# Shaping a minibinder for a helix-turn-helix protein

The binder covers a patch of helical isoleucines, bordered by charged side chains and a short loop, on a helix-turn-helix domain-containing protein from Bacillaceae. Every structure and binding outcome described here is computed, not measured.

Target sequence: MLTGKELKIKRIILDIKAIEIAEHLQVHKSYISILEKGTQKIPKHIYVKWITFLNEKESVQICN

Starting binder: SQVDEEDGASIVETANEFIDFIEKMTGPSLAQYQSQLHMLQRFFIVARKFFNLVESRRLKRKLKRLMKRLRPMIKIYKRKVAELQ

Modelled complex:
Amino acid sequence: MLTGKELKIKRIILDIKAIEIAEHLQVHKSYISILEKGTQKIPKHIYVKWITFLNEKESVQICN
Amino acid sequence: SQVDEEDGASIVETANEFIDFIEKMTGPSLAQYQSQLHMLQRFFIVARKFFNLVESRRLKRKLKRLMKRLRPMIKIYKRKVAELQ
Repeated sequence: MLTGKELKIKRIILDIKAIEIAEHLQVHKSYISILEKGTQKIPKHIYVKWITFLNEKESVQICN
Repeated sequence: SQVDEEDGASIVETANEFIDFIEKMTGPSLAQYQSQLHMLQRFFIVARKFFNLVESRRLKRKLKRLMKRLRPMIKIYKRKVAELQ
């Protein structure tokens, strides 16, 4: 399970803004920023949506 | 933007930590060298992108130093991968 900091780096490398994550997860961007600091536990349902979105985007970039 | 500045700073911090970690690693396998080379190259591409996007002179300087650090490591890791194939 990736930490909030690892999730942040993964999205940045994929050229994904924090707001895009927030929109996909239907949460406020400030909540994403807080989770990315790695100081709070990421709820499992949020984590699953987040990593699934990143994995989908990564698959698209690899095929290109 | 402020988001680009924050993301750029995060890349500098994380890339430098990654470099510090792999420099201390002993006996990497071919697969580990390949994975590390790939990540070094991704950090370079992203660092170049943020160098052009950010406005902070301090952050631009850190990104330039990061790219200068990454370039020789990429050369070394390309040689290691080639030697082990």

The 85-residue binder meets this patch with its first and second helices. Each step makes substitutions in the working design, the best binder so far.

## 1. D4E

Q: Is the binder worse after D4E?

A: Yes, it is predicted to bind worse. D4, in the binder's first helix, forms a salt bridge with target loop residue K17. Glutamate keeps the charge, yet the variant cannot be placed reliably, suggesting that length matters too.

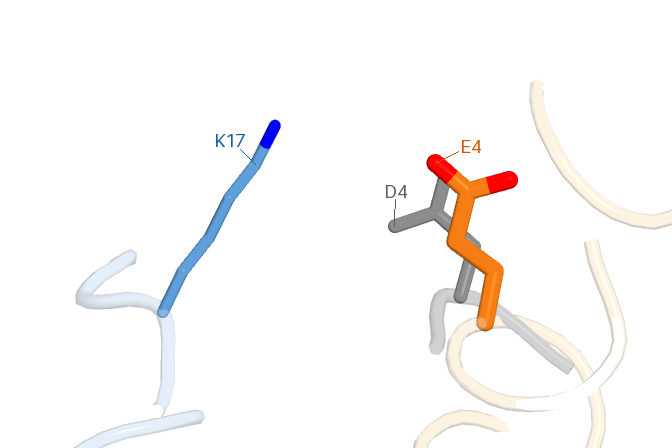
D4E beside target K17, with the old side chain gray, the new one orange and target residues blue. Each close-up shows one of several predicted models, with close polar atoms joined by dashes; some don't hold up in repeat predictions, and the text doesn't count them.

## 2. D4H

Q: Would D4H hurt how the binder sticks?

A: Yes, it is predicted to hurt badly, leaving the binding mode uncertain. Histidine lacks the negative charge that pairs with target K17, a likely reason it fares worse than glutamate.

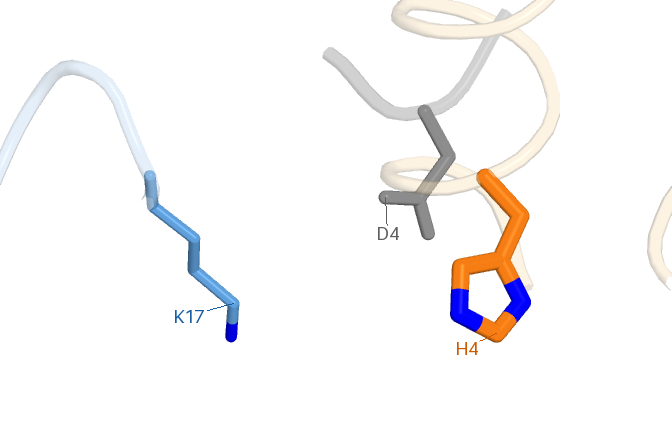
D4H beside target K17.

## 3. D4Q/R42Y

Q: Is D4Q/R42Y better, worse or the same as the working design?

A: Far worse, by prediction, with no dependable placement. The binder's second-helix R42 lies against target I13 and hydrogen-bonds to its backbone. Tyrosine may not reproduce that geometry, while glutamine removes the charge facing target K17. Either could be responsible.

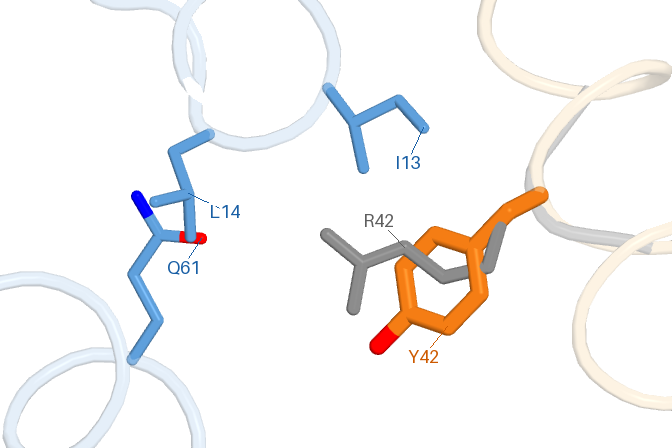
R42Y, overlaid on the earlier pose, with target I13, L14 and Q61.

## 4. F43K/V46I

Q: Does F43K/V46I enhance binding?

A: No, predicted binding falls sharply. On the binder's second helix, F43 rests on target I13, and V46 grazes target I12 and I13. The variant's contacts are uncertain. A charged lysine probably suits this oily patch poorly, though its effect is not isolated.

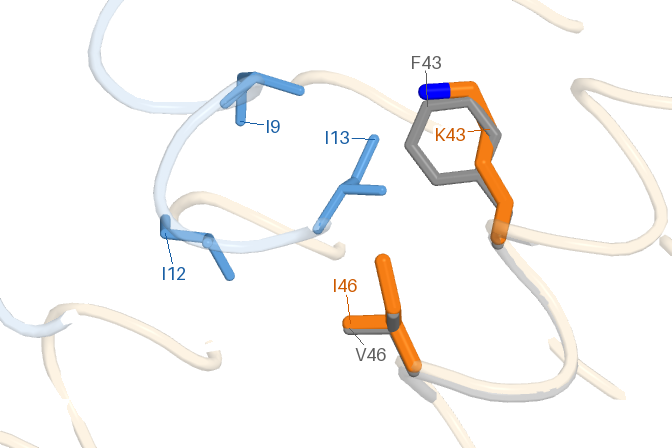
F43K/V46I, overlaid on the earlier pose, with target I9, I12 and I13.

## 5. F43I

Q: Does F43I leave a worse binder than the working design?

A: Yes, it is modelled as worse, without a clear docking position. Isoleucine is still hydrophobic, so contact with target I13 may depend on phenylalanine's reach and broad ring.

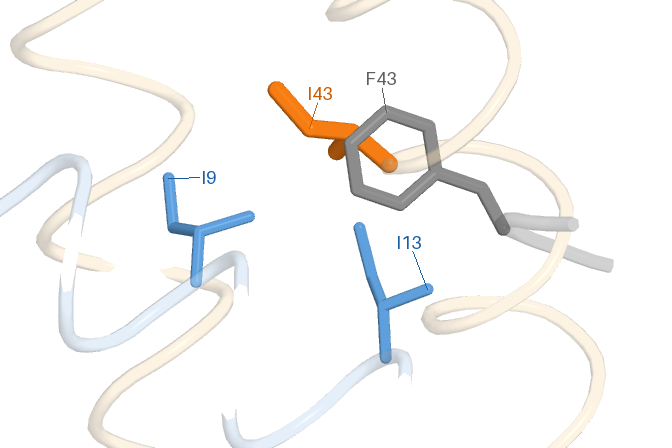
F43I with target I9 and I13.

## 6. R42L

Q: Would R42L weaken the binder's hold?

A: Yes, a large loss is expected, and no trustworthy complex emerges. Leucine is nonpolar like arginine's stem, but its side chain cannot hydrogen-bond to the backbone of target I13. That bond may be an important anchor.

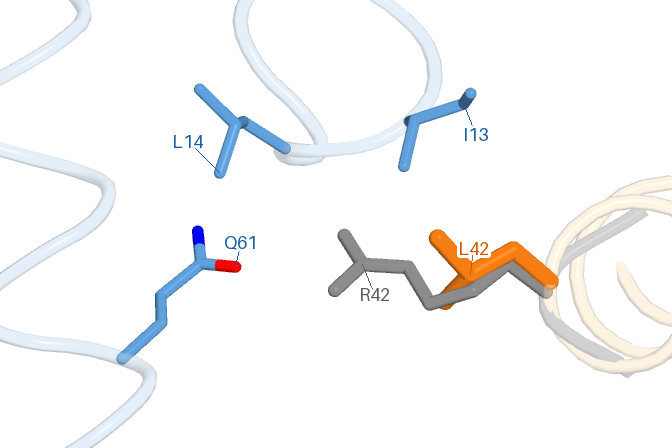
R42L, overlaid on the earlier pose, with target I13, L14 and Q61.

## 7. T14I

Q: Is binding better, worse or the same with T14I?

A: About the same, as computed, so the starting design stays. Either side chain at this first-helix position presses against target I9. The binder shifts, however, losing the salt bridge from D4 to target K17 and the hydrogen bond from R42 to target I13, which may offset any hydrophobic gain.

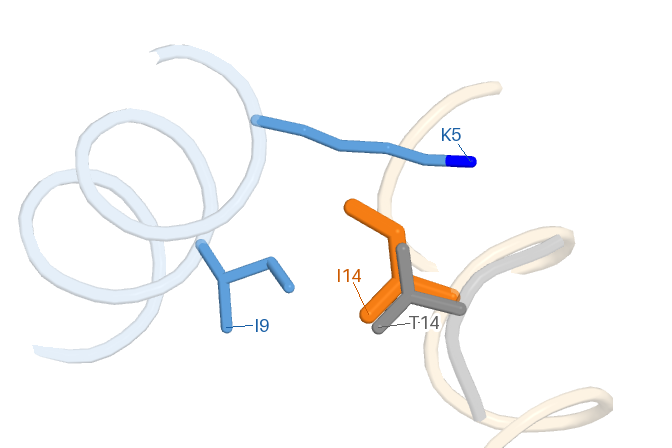
T14I with target K5 and I9.

## 8. I11A/M39T

Q: Does I11A/M39T improve binding?

A: Yes, predicted binding improves, and both substitutions carry forward. First-helix position 11 now only brushes target I12, while second-helix T39 sits against target I13, which methionine hardly touched.

The binder resettles, bringing its T14 onto target I12 and its F18 and F43 onto target I9. Its D7 leaves target R11 and I12, and its F50 also leaves I12. Smaller side chains may let the helices seat better, but neither substitution can be credited alone.

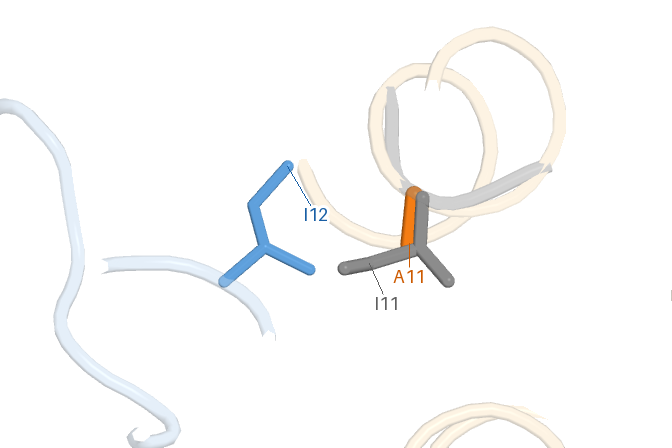
I11A beside target I12, with the old binder overlaid on the new pose.

## 9. T14I

Q: Is this working design a worse binder after T14I?

A: Yes, it is predicted to be far worse. Binder T14 contacts target I9 and I12, whereas isoleucine meets K8 and I9. Binder F18 and F43 lose target I9, apparently outweighing new polar links from binder D7 to target R11 and binder R42 to target Q61. The substitution tolerated in step 7 may be too bulky for the reseated interface.

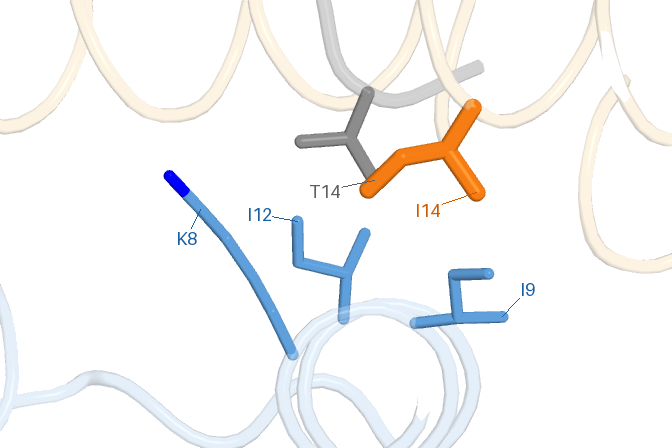
T14I with target K8, I9 and I12.

## 10. V46R

Q: Would V46R hurt binding?

A: No, it is expected to help, and it joins the working design. Valine only skims target I12. Arginine stretches along target I12, I13 and D15 and forms a salt bridge with D15, plausibly suiting a spot where oily surface meets an acidic loop. Binder R42 also gains a hydrogen bond to target Q61.

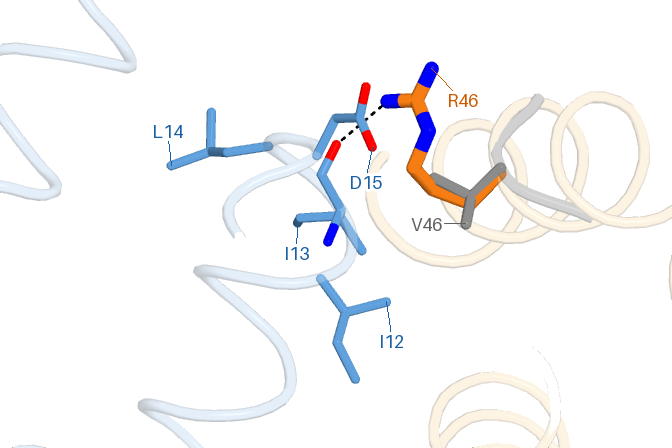
V46R with target I12, I13, L14 and D15.

## 11. D7E/T14D/F18M

Q: Is D7E/T14D/F18M better, worse or the same?

A: Far worse in the prediction, with its placement unresolved. These first-helix positions supplied a salt bridge to target K17 (D7) and packing against target I9 (T14, F18) and I12 (T14). Burying aspartate among isoleucines could be costly, as could losing the aromatic ring.

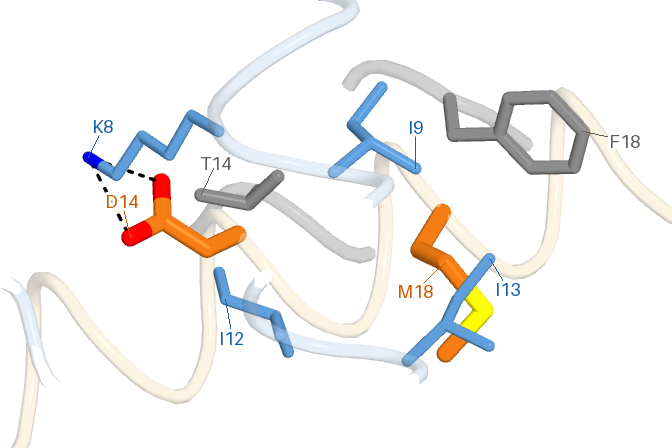
T14D/F18M with target K8, I9, I12 and I13.

## 12. D7E

Q: Does D7E alone enhance binding?

A: Yes, modelled binding improves greatly, and D7E is kept. Aspartate paired with target K17. Glutamate instead pairs with target R11, lies along K17 and hydrogen-bonds to the A18 backbone, probably thanks to its extra carbon. Binder V3 also meets target K17, and binder T14 hydrogen-bonds to target K8. This points to T14D, F18M or both as the trouble in step 11.

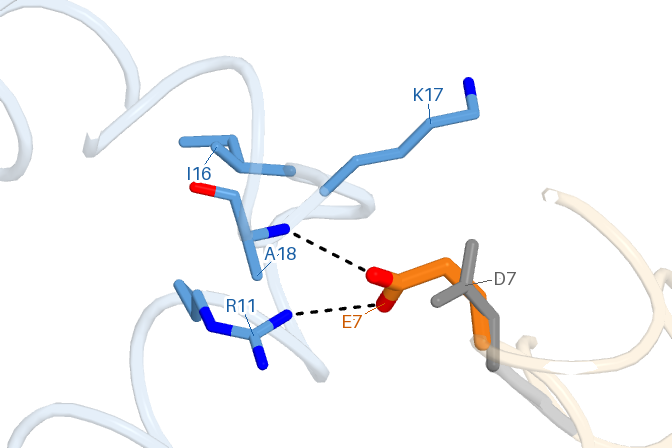
D7E with target R11, I16, K17 and A18.

## 13. D4L/R46P/K49A

Q: Is the binder worse after D4L/R46P/K49A?

A: Yes, it is computed to be far worse, with no reliable arrangement. Binder D4 only grazed target K17, but binder R46 covered target I12, I13 and D15, and second-helix K49 formed a salt bridge with D15. Alanine cannot keep that bridge, and proline may disrupt the helix.

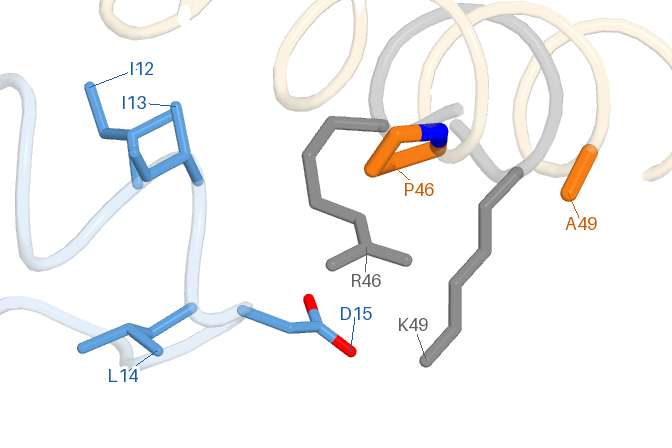
R46P/K49A, overlaid on the earlier pose, with target I12, I13, L14 and D15.

## 14. V3I/R46E

Q: Would V3I/R46E loosen the binder's grip?

A: Yes, severely, according to the prediction, and the new contacts are unclear. V3I enlarges a first-helix residue resting on target K17. R46E puts a negative charge near target D15, making repulsion a plausible but unproven cause.

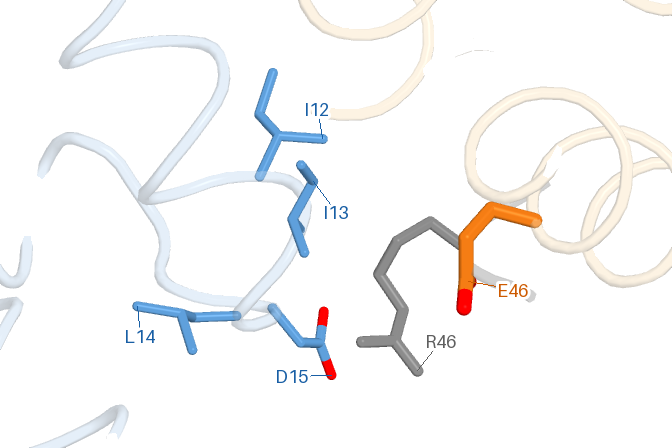
R46E with target I12, I13, L14 and D15.

## 15. V3G/R42H/F43A

Q: Does V3G/R42H/F43A bind better, worse or the same?

A: Predicted binding is far worse, and its geometry is doubtful. Binder V3 touched target K17, binder R42 hydrogen-bonded to target I13 and Q61, and binder F43 spanned target I9, I12 and I13. Shortening them all probably strips away too much interface.

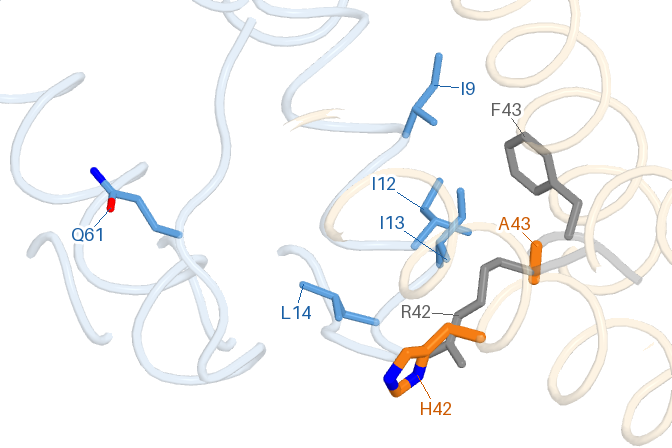
R42H/F43A with target I9, I12, I13, L14 and Q61.

## 16. E7N/T14R

Q: Does E7N/T14R strengthen binding?

A: No, computed binding drops steeply, with no convincing fit. Asparagine lacks the charge that binder E7 offers target R11. Arginine may crowd target I9 and I12 and repel target K8, threonine's hydrogen-bond partner. The effects cannot be separated.

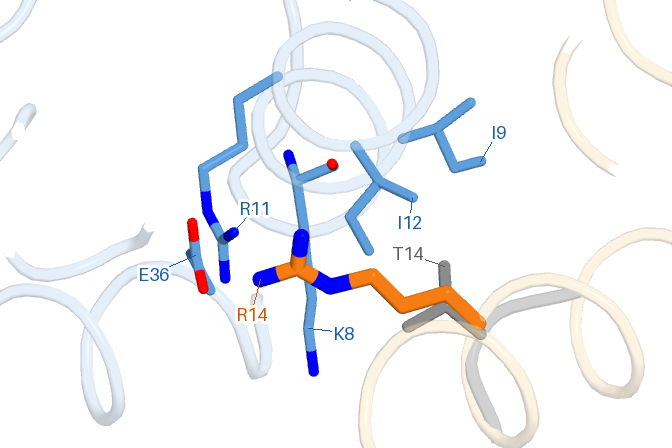
T14R, overlaid on the earlier pose, with target K8, I9, R11, I12 and E36.

## 17. A11V/R46V/F50Y

Q: Is A11V/R46V/F50Y a worse binder than the working design?

A: No, it is predicted to bind better, and all three substitutions are kept. Binder V11, like alanine, skims target I12. Binder V46 only brushes the surface arginine covered, and second-helix Y50 grazes target D15 and K17, where phenylalanine had no lasting contact.

Elsewhere, binder D4 and E13 gain salt bridges to target K17 and K8, respectively. Binder V3 leaves K17, and binder S10 and T14 lose their hydrogen bonds to K8. The new bridges may help, but the substituted residues' own contacts do not explain the gain.

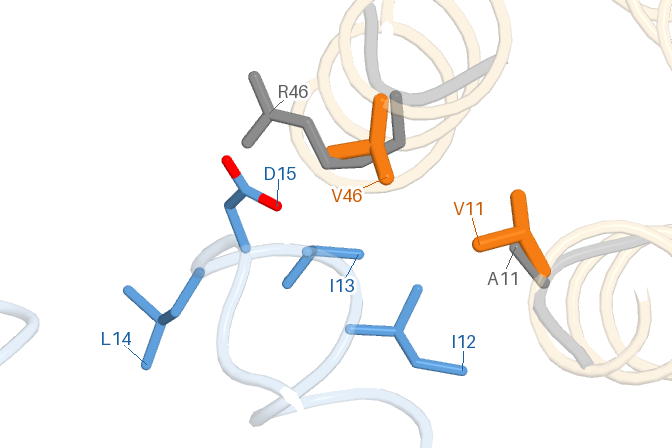
A11V/R46V with target I12, I13, L14 and D15.

## 18. V11A

Q: Would V11A hurt how the binder sticks?

A: No, it is predicted to have no real effect, so valine stays. Both residues touch target I12 only lightly. Binder V3, S10 and V46 gain contacts with target K17, K8 and I12, respectively, without evident benefit. A11V therefore seems unlikely to explain step 17.

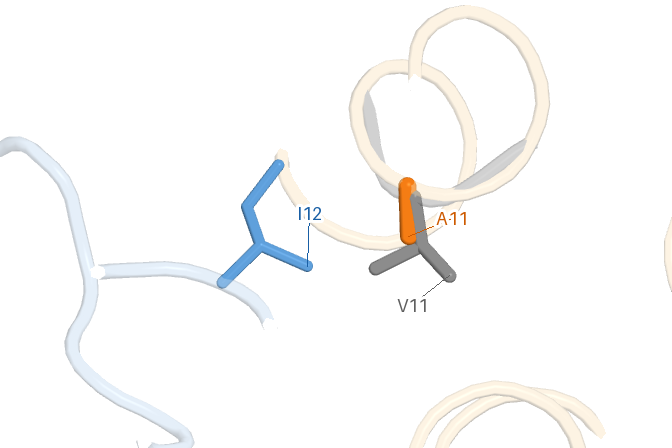
V11A beside target I12.

## What this target wants from a binder

The best design comes from step 17. It differs from the start by D7E/I11V/M39T/F50Y and is predicted to bind far better, with a confidently modelled interface.

Final binder: SQVDEEEGASVVETANEFIDFIEKMTGPSLAQYQSQLHTLQRFFIVARKYFNLVESRRLKRKLKRLMKRLRPMIKIYKRKVAELQ

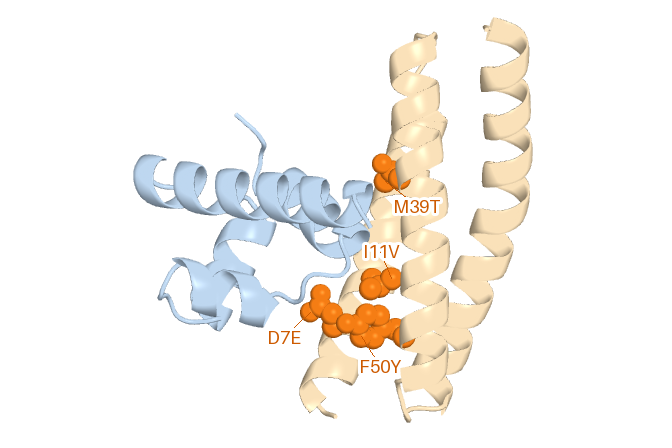
The final complex, with the target pale blue, the binder pale orange and side chains that differ from the start as orange spheres.

The predictions favor covering target I9, I12 and I13 with the binder's aromatic F43 and compact T14 and T39, while its R42 hydrogen-bonds to the I13 backbone. Alanine and valine serve about equally at binder position 11.

Around that center, they favor complementary charges of suitable length: binder D4 for target K17, the longer E7 for target R11, and K49 for target D15. Binder E6 and E13 add salt bridges to target K29 and K8. Arginine and valine at binder position 46 each appear in improved designs.

They argue against replacing the binder's D4, R42 or F43, or putting isoleucine at position 14 once the helices have reseated. Charge at 14 and proline or glutamate at 46 also look best avoided, although these were tried only alongside other substitutions.